# Designing a minibinder for a bacterial PI3K/PI4K catalytic domain-containing protein

Target sequence: MSSDAEALLALSTAPIDIEGRMPNSSNATFLVQVGDPEAGIKGIYKPLRGERPLWDFPAGLYKREVAAYLLSESLGYHLVPPTVMRDGPLGEGSLQLFVDYDPEEHYFIIYEQRPDLHERLKAMAVFDVVANNTDRKGGHVLLDNDGAIWGIDHGVCFSDDFKLRTVIWDFAGQTIADSFLAPLESLMHSVPISVAALLSDNEIEAMLERTEWLLENRVFPTPESRYQYPWPLL

Starting binder sequence: MRDFKGMSIEEIEELLARGAEENMSIEELRALIQRILDLWEEQDDDPDNLRALSRLYARVIRALRRIRKERGLPPI

In silico complex, binder last:
Amino acid sequence: MSSDAEALLALSTAPIDIEGRMPNSSNATFLVQVGDPEAGIKGIYKPLRGERPLWDFPAGLYKREVAAYLLSESLGYHLVPPTVMRDGPLGEGSLQLFVDYDPEEHYFIIYEQRPDLHERLKAMAVFDVVANNTDRKGGHVLLDNDGAIWGIDHGVCFSDDFKLRTVIWDFAGQTIADSFLAPLESLMHSVPISVAALLSDNEIEAMLERTEWLLENRVFPTPESRYQYPWPLL
Amino acid sequence: MRDFKGMSIEEIEELLARGAEENMSIEELRALIQRILDLWEEQDDDPDNLRALSRLYARVIRALRRIRKERGLPPI
Repeated sequence: MSSDAEALLALSTAPIDIEGRMPNSSNATFLVQVGDPEAGIKGIYKPLRGERPLWDFPAGLYKREVAAYLLSESLGYHLVPPTVMRDGPLGEGSLQLFVDYDPEEHYFIIYEQRPDLHERLKAMAVFDVVANNTDRKGGHVLLDNDGAIWGIDHGVCFSDDFKLRTVIWDFAGQTIADSFLAPLESLMHSVPISVAALLSDNEIEAMLERTEWLLENRVFPTPESRYQYPWPLL
Repeated sequence: MRDFKGMSIEEIEELLARGAEENMSIEELRALIQRILDLWEEQDDDPDNLRALSRLYARVIRALRRIRKERGLPPI
């Protein structure tokens, strides 16, 4: 696996060639070759031009993909594949490192069969509250061939209205470990400039309110209704 | 063919604990999915029921996807 620095350099600078459109996405989502095919780097490209208008999110969902990566790195959770903003073949968009994974190993299988990975799933549950992720489907939790856990598809995150929808409720009521909470304290004191540049002031304020809630309560939240589950669940 | 009408969450859990979905036809798997969706709409947002139904749904969908792939049918 390339280091993040090598991946970020390739994603930021190498030529992008569209190989095909990904199925089962509301927004146009493309598998792309990044640079020399022999290097084996592929990306997921989501151009602004391919976004469908949403009632509850402004245009620019691709910026939220980049913000999710930057937030994950700033918290030290390392949950999101390297993601950059890029002017690609269809204009400005997000370009994210493609991760090889088995589609049959979605959240529900990982939770059931891999208790050794539950700490990574807990990190994702915390991350999704902070990010206000409205679409954490089971298939958006990936286990790659090297055994790493990744979250993908963050285009509908960071709304200033709380709208969390996730399948990750198996830890509800448990105490959140200090190792996950300490970075949240740092976030309360200093939001990375790179994240703040991608979101509105209201969205940043709301993110800090959710972060403060986690710091005050120190437990994984419990779902209050079926509407806090994403549909479809996978 | 089996009719899952009236089955409770617990009865479906017991059925799947035995691995029964591996021996079901496509039509039976669709009927079981429909029963799970009916229960989803009927329940009163109890967190334990929501978690149980989400796991049952994912498990039956996995079985349906596997049998369709084995038969060369389009993915769902």

All structures and binding outcomes here are computed, not measured.

## 1. Arg30Glu

The binder's Arg30, in helix 2, makes no lasting contact with the target. Would Arg30Glu be a gain or a loss for binding?

A predicted gain, so this mutant becomes the baseline, the design on which further substitutions are made. Glu30 makes no lasting contact either, and the binder's Glu41 loses its backbone hydrogen bond to the target's Arg226. The contacts do not explain the improvement.

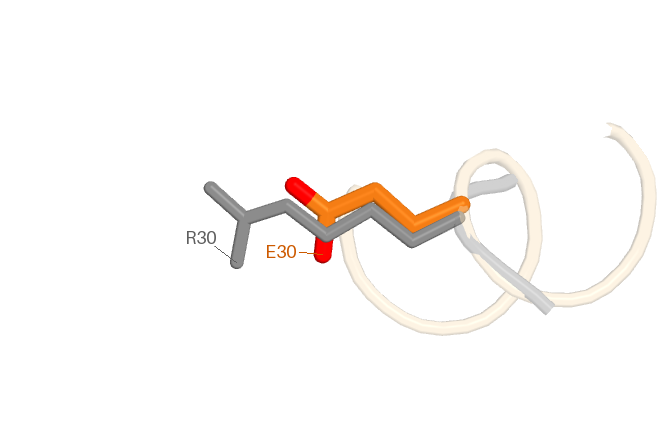
Arg30Glu, with the old side chain gray and the new one orange; target residues, otherwise blue, are too distant to appear. Each close-up shows one of several predicted models, with close polar atoms joined by dashes; some don't hold up in repeat predictions, and the text doesn't count them.

## 2. Ile12Ala, Arg51Leu, Ala52Val and Ala58Val

In binder helix 3, Arg51 touches the target's Trp169 and Asp170, and Ala58 its Phe108 and Leu234. Ile12 and Ala52 have no steady target partner. In what direction, if any, would these substitutions move predicted binding?

Upward, and all four enter the baseline. Leu51 keeps the same partners and Val58 adds the target's Leu233, while the binder's Ser54 and Ile61 release Phe108 and Leu234, respectively. A better hydrophobic fit is plausible, but no single substitution can be credited.

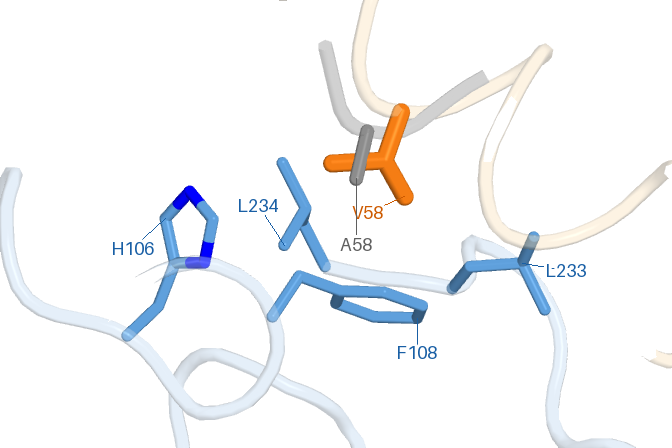
Ala58Val beside the target's His106, Phe108, Leu233 and Leu234.

## 3. Ser54Ala

Ser54, in binder helix 3, rests against the target's Tyr229. If we introduced Ser54Ala, should we expect the binder to improve?

No, expect no meaningful change, and the baseline stands. Ala54 still meets Tyr229, suggesting that the serine hydroxyl adds little.

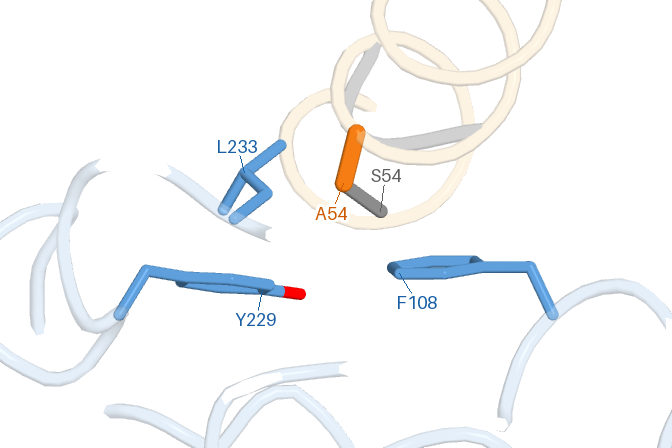
Ser54Ala with the target's Phe108, Tyr229 and Leu233.

## 4. Glu41His, Leu51Ser, Val58Leu and Ile61Val

The binder's Glu41 forms a salt bridge with the target's Arg226. Leu51 meets the target's Trp169 and Asp170, Val58 meets its Phe108, Leu233 and Leu234, and Ile61 grazes Leu234. Would replacing all four be a gain or a loss?

A large predicted loss. His41 trades the salt bridge for a backbone hydrogen bond, Ser51 only brushes the target's Tyr229, and Val61 loses contact, though Leu58 keeps valine's partners. Uncovering Trp169 may be costly, but the effects cannot be separated.

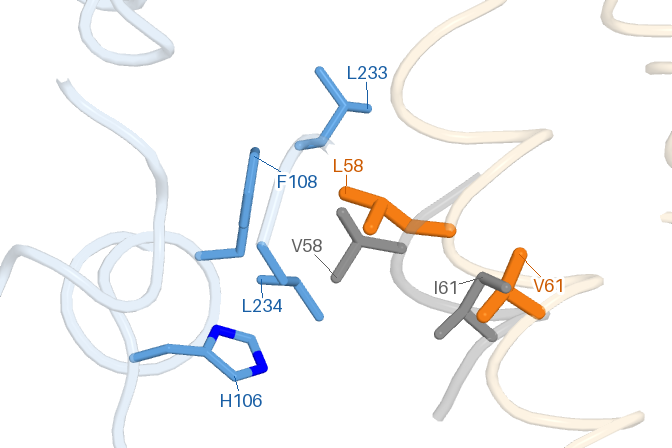
Val58Leu and Ile61Val near the target's Phe108, Leu233 and Leu234.

## 5. Val58Tyr

The binder's Val58 sits among the target's Phe108, Leu233 and Leu234. Which way, if any, would Val58Tyr move predicted binding?

Downward. Tyr58 keeps Phe108, reaches the target's His106 and Ile109, and hydrogen-bonds to its Glu112, but leaves both leucines. The ring is probably too large for the hydrophobic niche that valine occupies.

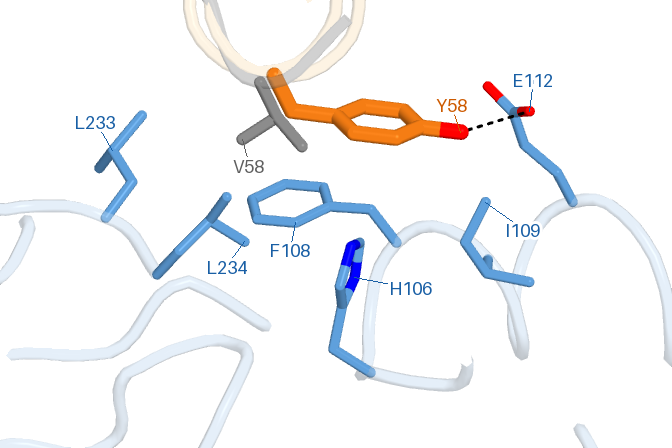
Val58Tyr among the target's His106, Phe108, Ile109, Glu112, Leu233 and Leu234.

## 6. Asp45Lys

Asp45, in a binder loop, touches the target's Ser225 and holds its Arg226 through a salt bridge and a hydrogen bond to the backbone. Should we expect Asp45Lys to improve the binder?

No, expect a decline. Lys45 merely grazes the target's Glu224, and the binder's Asp44 takes over bonding to the Arg226 backbone. Placing a positive charge near that arginine is a likely cause.

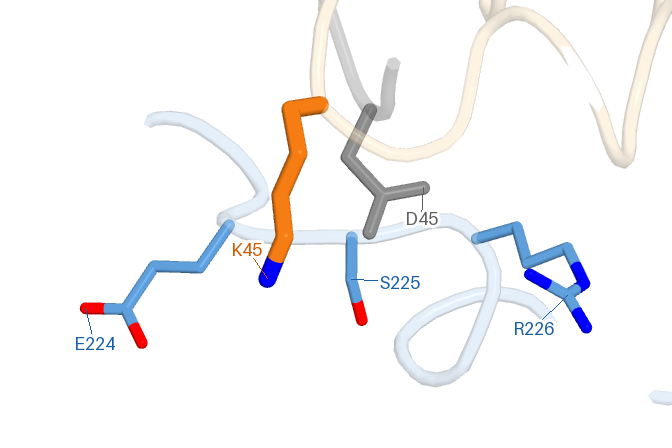
Asp45Lys beside the target's Glu224, Ser225 and Arg226.

## 7. Pro47Met, Leu50Glu, Leu51Gln and Arg65Tyr

Along binder helix 3, Pro47 touches the target's Thr222 and Pro223, Leu50 its Ser225, Arg226 and Tyr229, and Leu51 its Trp169 and Asp170. Arg65 skims its Leu234. Would this mutant be a gain or a loss?

A large predicted loss. The binder can no longer be placed reliably, so its contacts are unknown. Making two interface leucines polar may remove important hydrophobic packing.

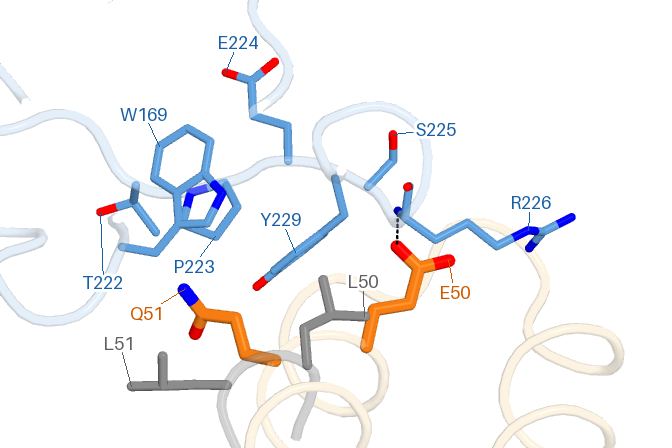
Leu50Glu and Leu51Gln with target residues including Trp169, Arg226 and Tyr229.

## 8. Ile9Val, Leu50His, Leu51Pro and Ser54Ala

The binder's Leu50 and Ser54 share the target's Tyr229, Leu51 lies against its Trp169, and the binder's Ile9 has no steady target contact. In what direction, if any, would these substitutions move predicted binding?

Sharply downward. The binder shifts, none of the new residues holds a contact, and its Trp40 leaves the target's Trp231. Proline may distort helix 3, and histidine may be a poor stand-in for leucine.

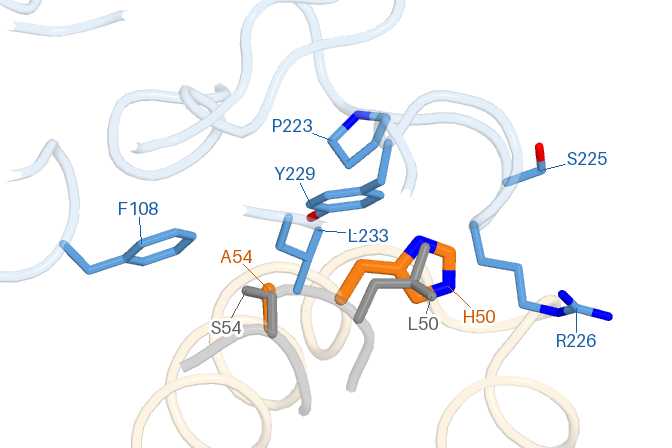
Leu50His and Ser54Ala near the target's Phe108, Ser225, Arg226 and Tyr229.

## 9. Gln43Asn

Gln43, in the binder's loop, just reaches the target's Arg226. If we introduced Gln43Asn, should we expect improvement?

No, expect a decline. Asn43 makes no lasting contact, the binder's Glu41 loses its salt bridge to Arg226, and Trp40 trades the target's Trp231 for Leu233. The cost may come from this wider rearrangement.

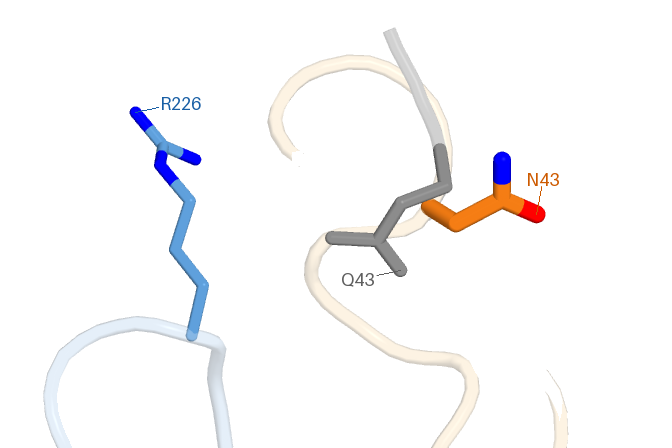
Gln43Asn beside the target's Arg226.

## 10. Gln43Asp

Would Gln43Asp, which puts a negative charge at the same light contact with the target's Arg226, be a gain or a loss?

Neither one, by prediction, so Gln43 stays. The backbones of the binder's Asp43 and Trp40 now hydrogen-bond to Arg226, perhaps offsetting the loss of Glu41's salt bridge. Aspartate is as short as asparagine, so length alone seems not to decide the outcome here.

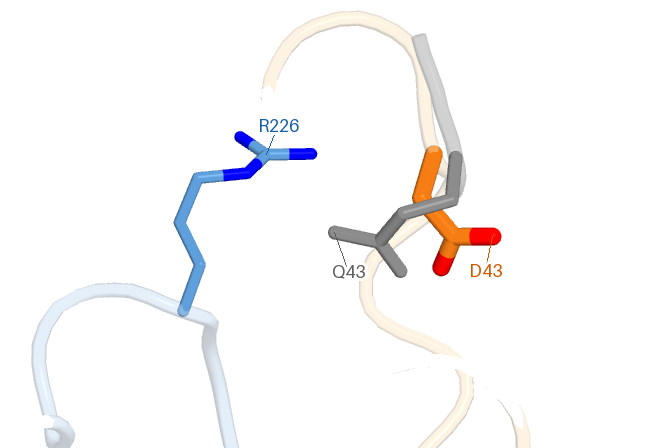
Gln43Asp beside the target's Arg226.

## 11. Leu37Phe, Leu50Ala, Leu51Asp and Tyr57Phe

The binder's Leu37 and Tyr57 both touch the target's Trp231, while Leu50 meets its Tyr229 and Leu51 its Trp169 and Asp170. Where, if anywhere, would this mutant move predicted binding?

Far downward, leaving no dependable model of the complex. Ala50 may leave a gap and Asp51 may repel Asp170, although neither substitution is tested alone.

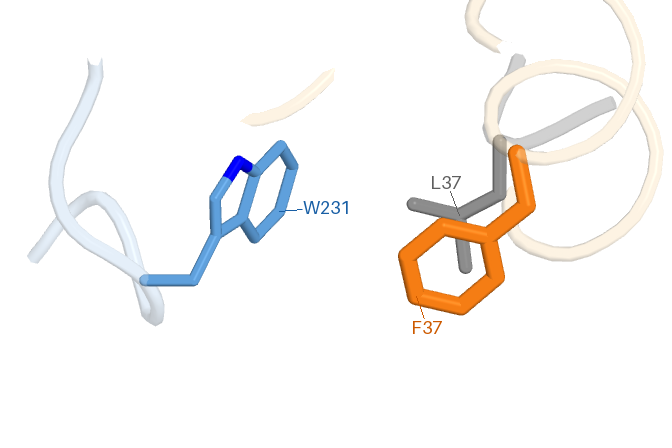
Leu37Phe by the target's Trp231, with the mutant overlaid on the baseline's pose.

## 12. Leu50Trp

The binder's Leu50 nestles against the target's Ser225, Arg226 and Tyr229. Should we expect Leu50Trp to improve binding?

No, expect a decline. Trp50 adds the target's Pro223 and Glu224, but the binder's Asp45 loses its hold on Ser225 and Arg226. The bulky ring probably crowds this target loop, so more contact need not mean a better fit.

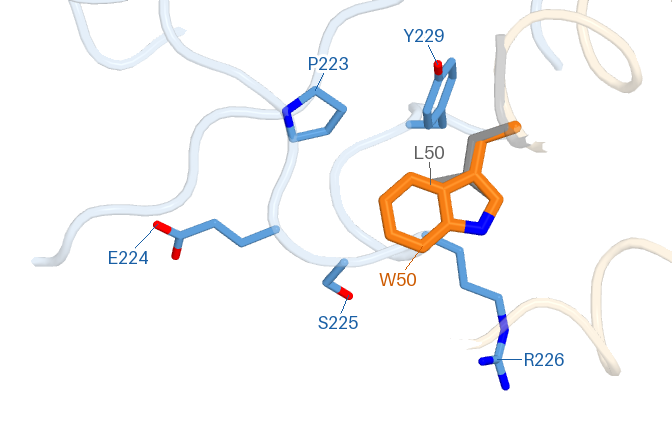
Leu50Trp against the target's Pro223, Glu224, Ser225, Arg226 and Tyr229.

## 13. Asp45Met, Pro47Glu, Leu50Gln and Ser54Asp

These binder positions line the target loop from Thr222 to Tyr229, where Asp45 pairs with the target's Arg226. Would changing them together be a gain or a loss?

A large predicted loss, and the binder's placement becomes uncertain. The new polar and charged groups may be costly to bury against that loop, but the blame cannot be assigned to any one.

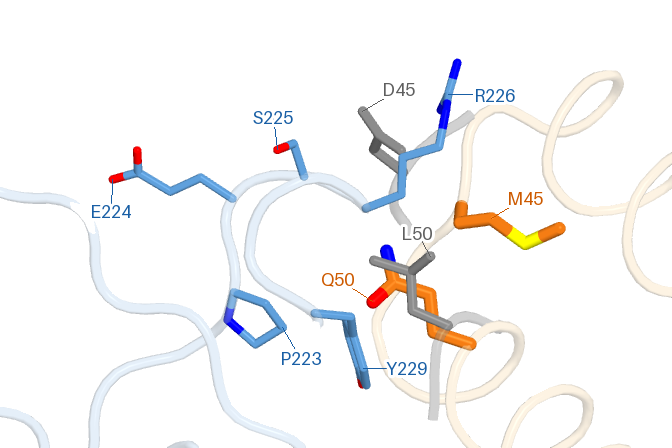
Leu50Gln and Asp45Met, overlaid on the baseline's pose, near the target's Ser225, Arg226 and Tyr229.

## 14. Arg62Asp

Arg62, in binder helix 3, forms a salt bridge with the target's Glu104 and touches its Ile109. In what direction, if any, would Arg62Asp move predicted binding?

Upward, making this the new baseline. Asp62 touches and hydrogen-bonds to the target's His106, while the binder's Arg55 gains contact with the target's Phe108. A short carboxylate paired with histidine may seat the helix better than the long arginine does.

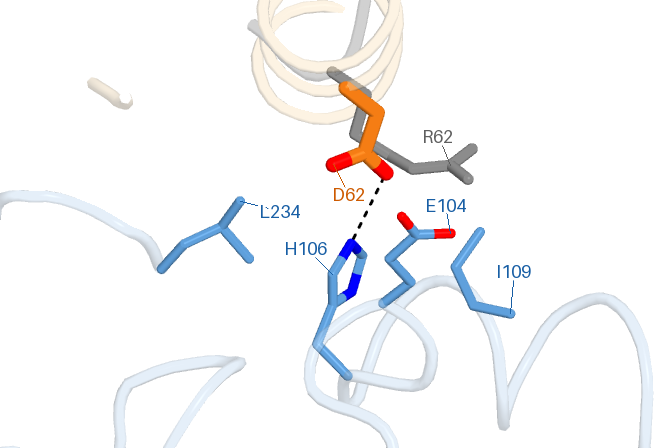
Arg62Asp with the target's Glu104, His106, Ile109 and Leu234.

## 15. Tyr57Gln

Tyr57, in binder helix 3, leans on the target's Trp231 and Leu233. If we introduced Tyr57Gln, should we expect improvement?

No, expect no meaningful change, and Tyr57 stays. Gln57 reaches both partners, so an aromatic ring appears unnecessary here.

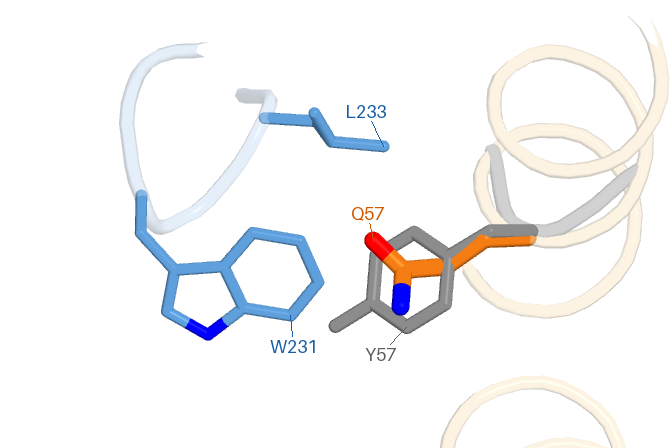
Tyr57Gln beside the target's Trp231 and Leu233.

## 16. Asp45Trp

The binder's Asp45 still touches the target's Ser225 and bonds to its Arg226. Would Asp45Trp be a gain or a loss?

Neither one is predicted, and Asp45 stays. Trp45 holds no steady contact, while a salt bridge appears between the binder's Arg59 and the target's Glu112 and may compensate. Aspartate's bonds seem dispensable, which points to charge as lysine's problem, though the baselines differ.

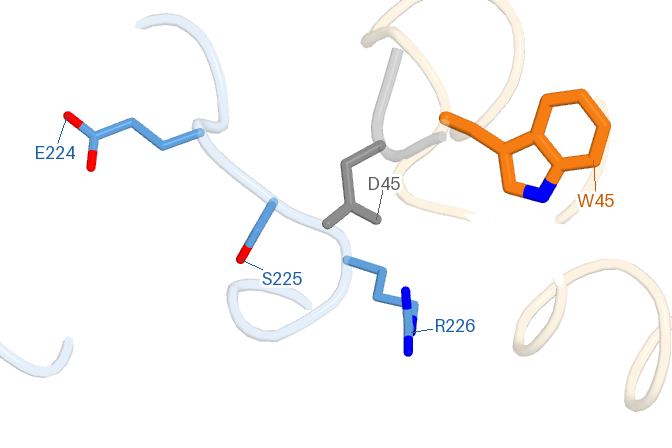
Asp45Trp near the target's Glu224, Ser225 and Arg226.

## What does this target want from a binder?

Mutant 14 is the best design, predicted to bind far better than the start. It carries Ile12Ala, Arg30Glu, Arg51Leu, Ala52Val, Ala58Val and Arg62Asp.

Final sequence: MRDFKGMSIEEAEELLARGAEENMSIEELEALIQRILDLWEEQDDDPDNLLVLSRLYVRVIDALRRIRKERGLPPI

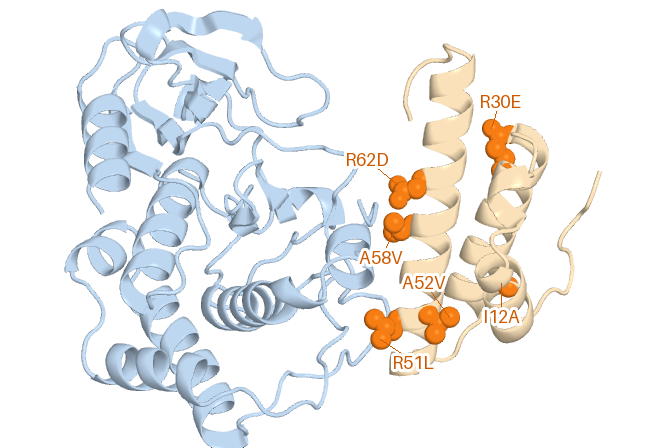
The final complex, with the target pale blue, the binder pale orange and the substituted side chains as orange spheres.

The predictions favor moderately sized hydrophobic side chains along binder helix 3: Leu50 against the target's Ser225, Arg226 and Tyr229, Leu51 against its Trp169, and Val58 among its Phe108, Leu233 and Leu234. The binder's Leu37 and Trp40 cover the target's Trp231, and Pro47 meets its Thr222 and Pro223, though none of these three is varied alone.

Around this core, the predictions favor aspartate at binder position 62, facing the target's His106. In the final model, the binder's Asp45, Arg55 and Lys69 form salt bridges with the target's Arg226, Asp170 and Glu104, respectively. The binder tolerates Asp43, Trp45, Ala54 or Gln57 individually.

The predictions argue against bulky aromatics at binder positions 50 and 58, lysine at 45 and asparagine at 43. Every mutant with a polar residue or proline in place of Leu50 or Leu51 fares far worse, although each carries other substitutions too.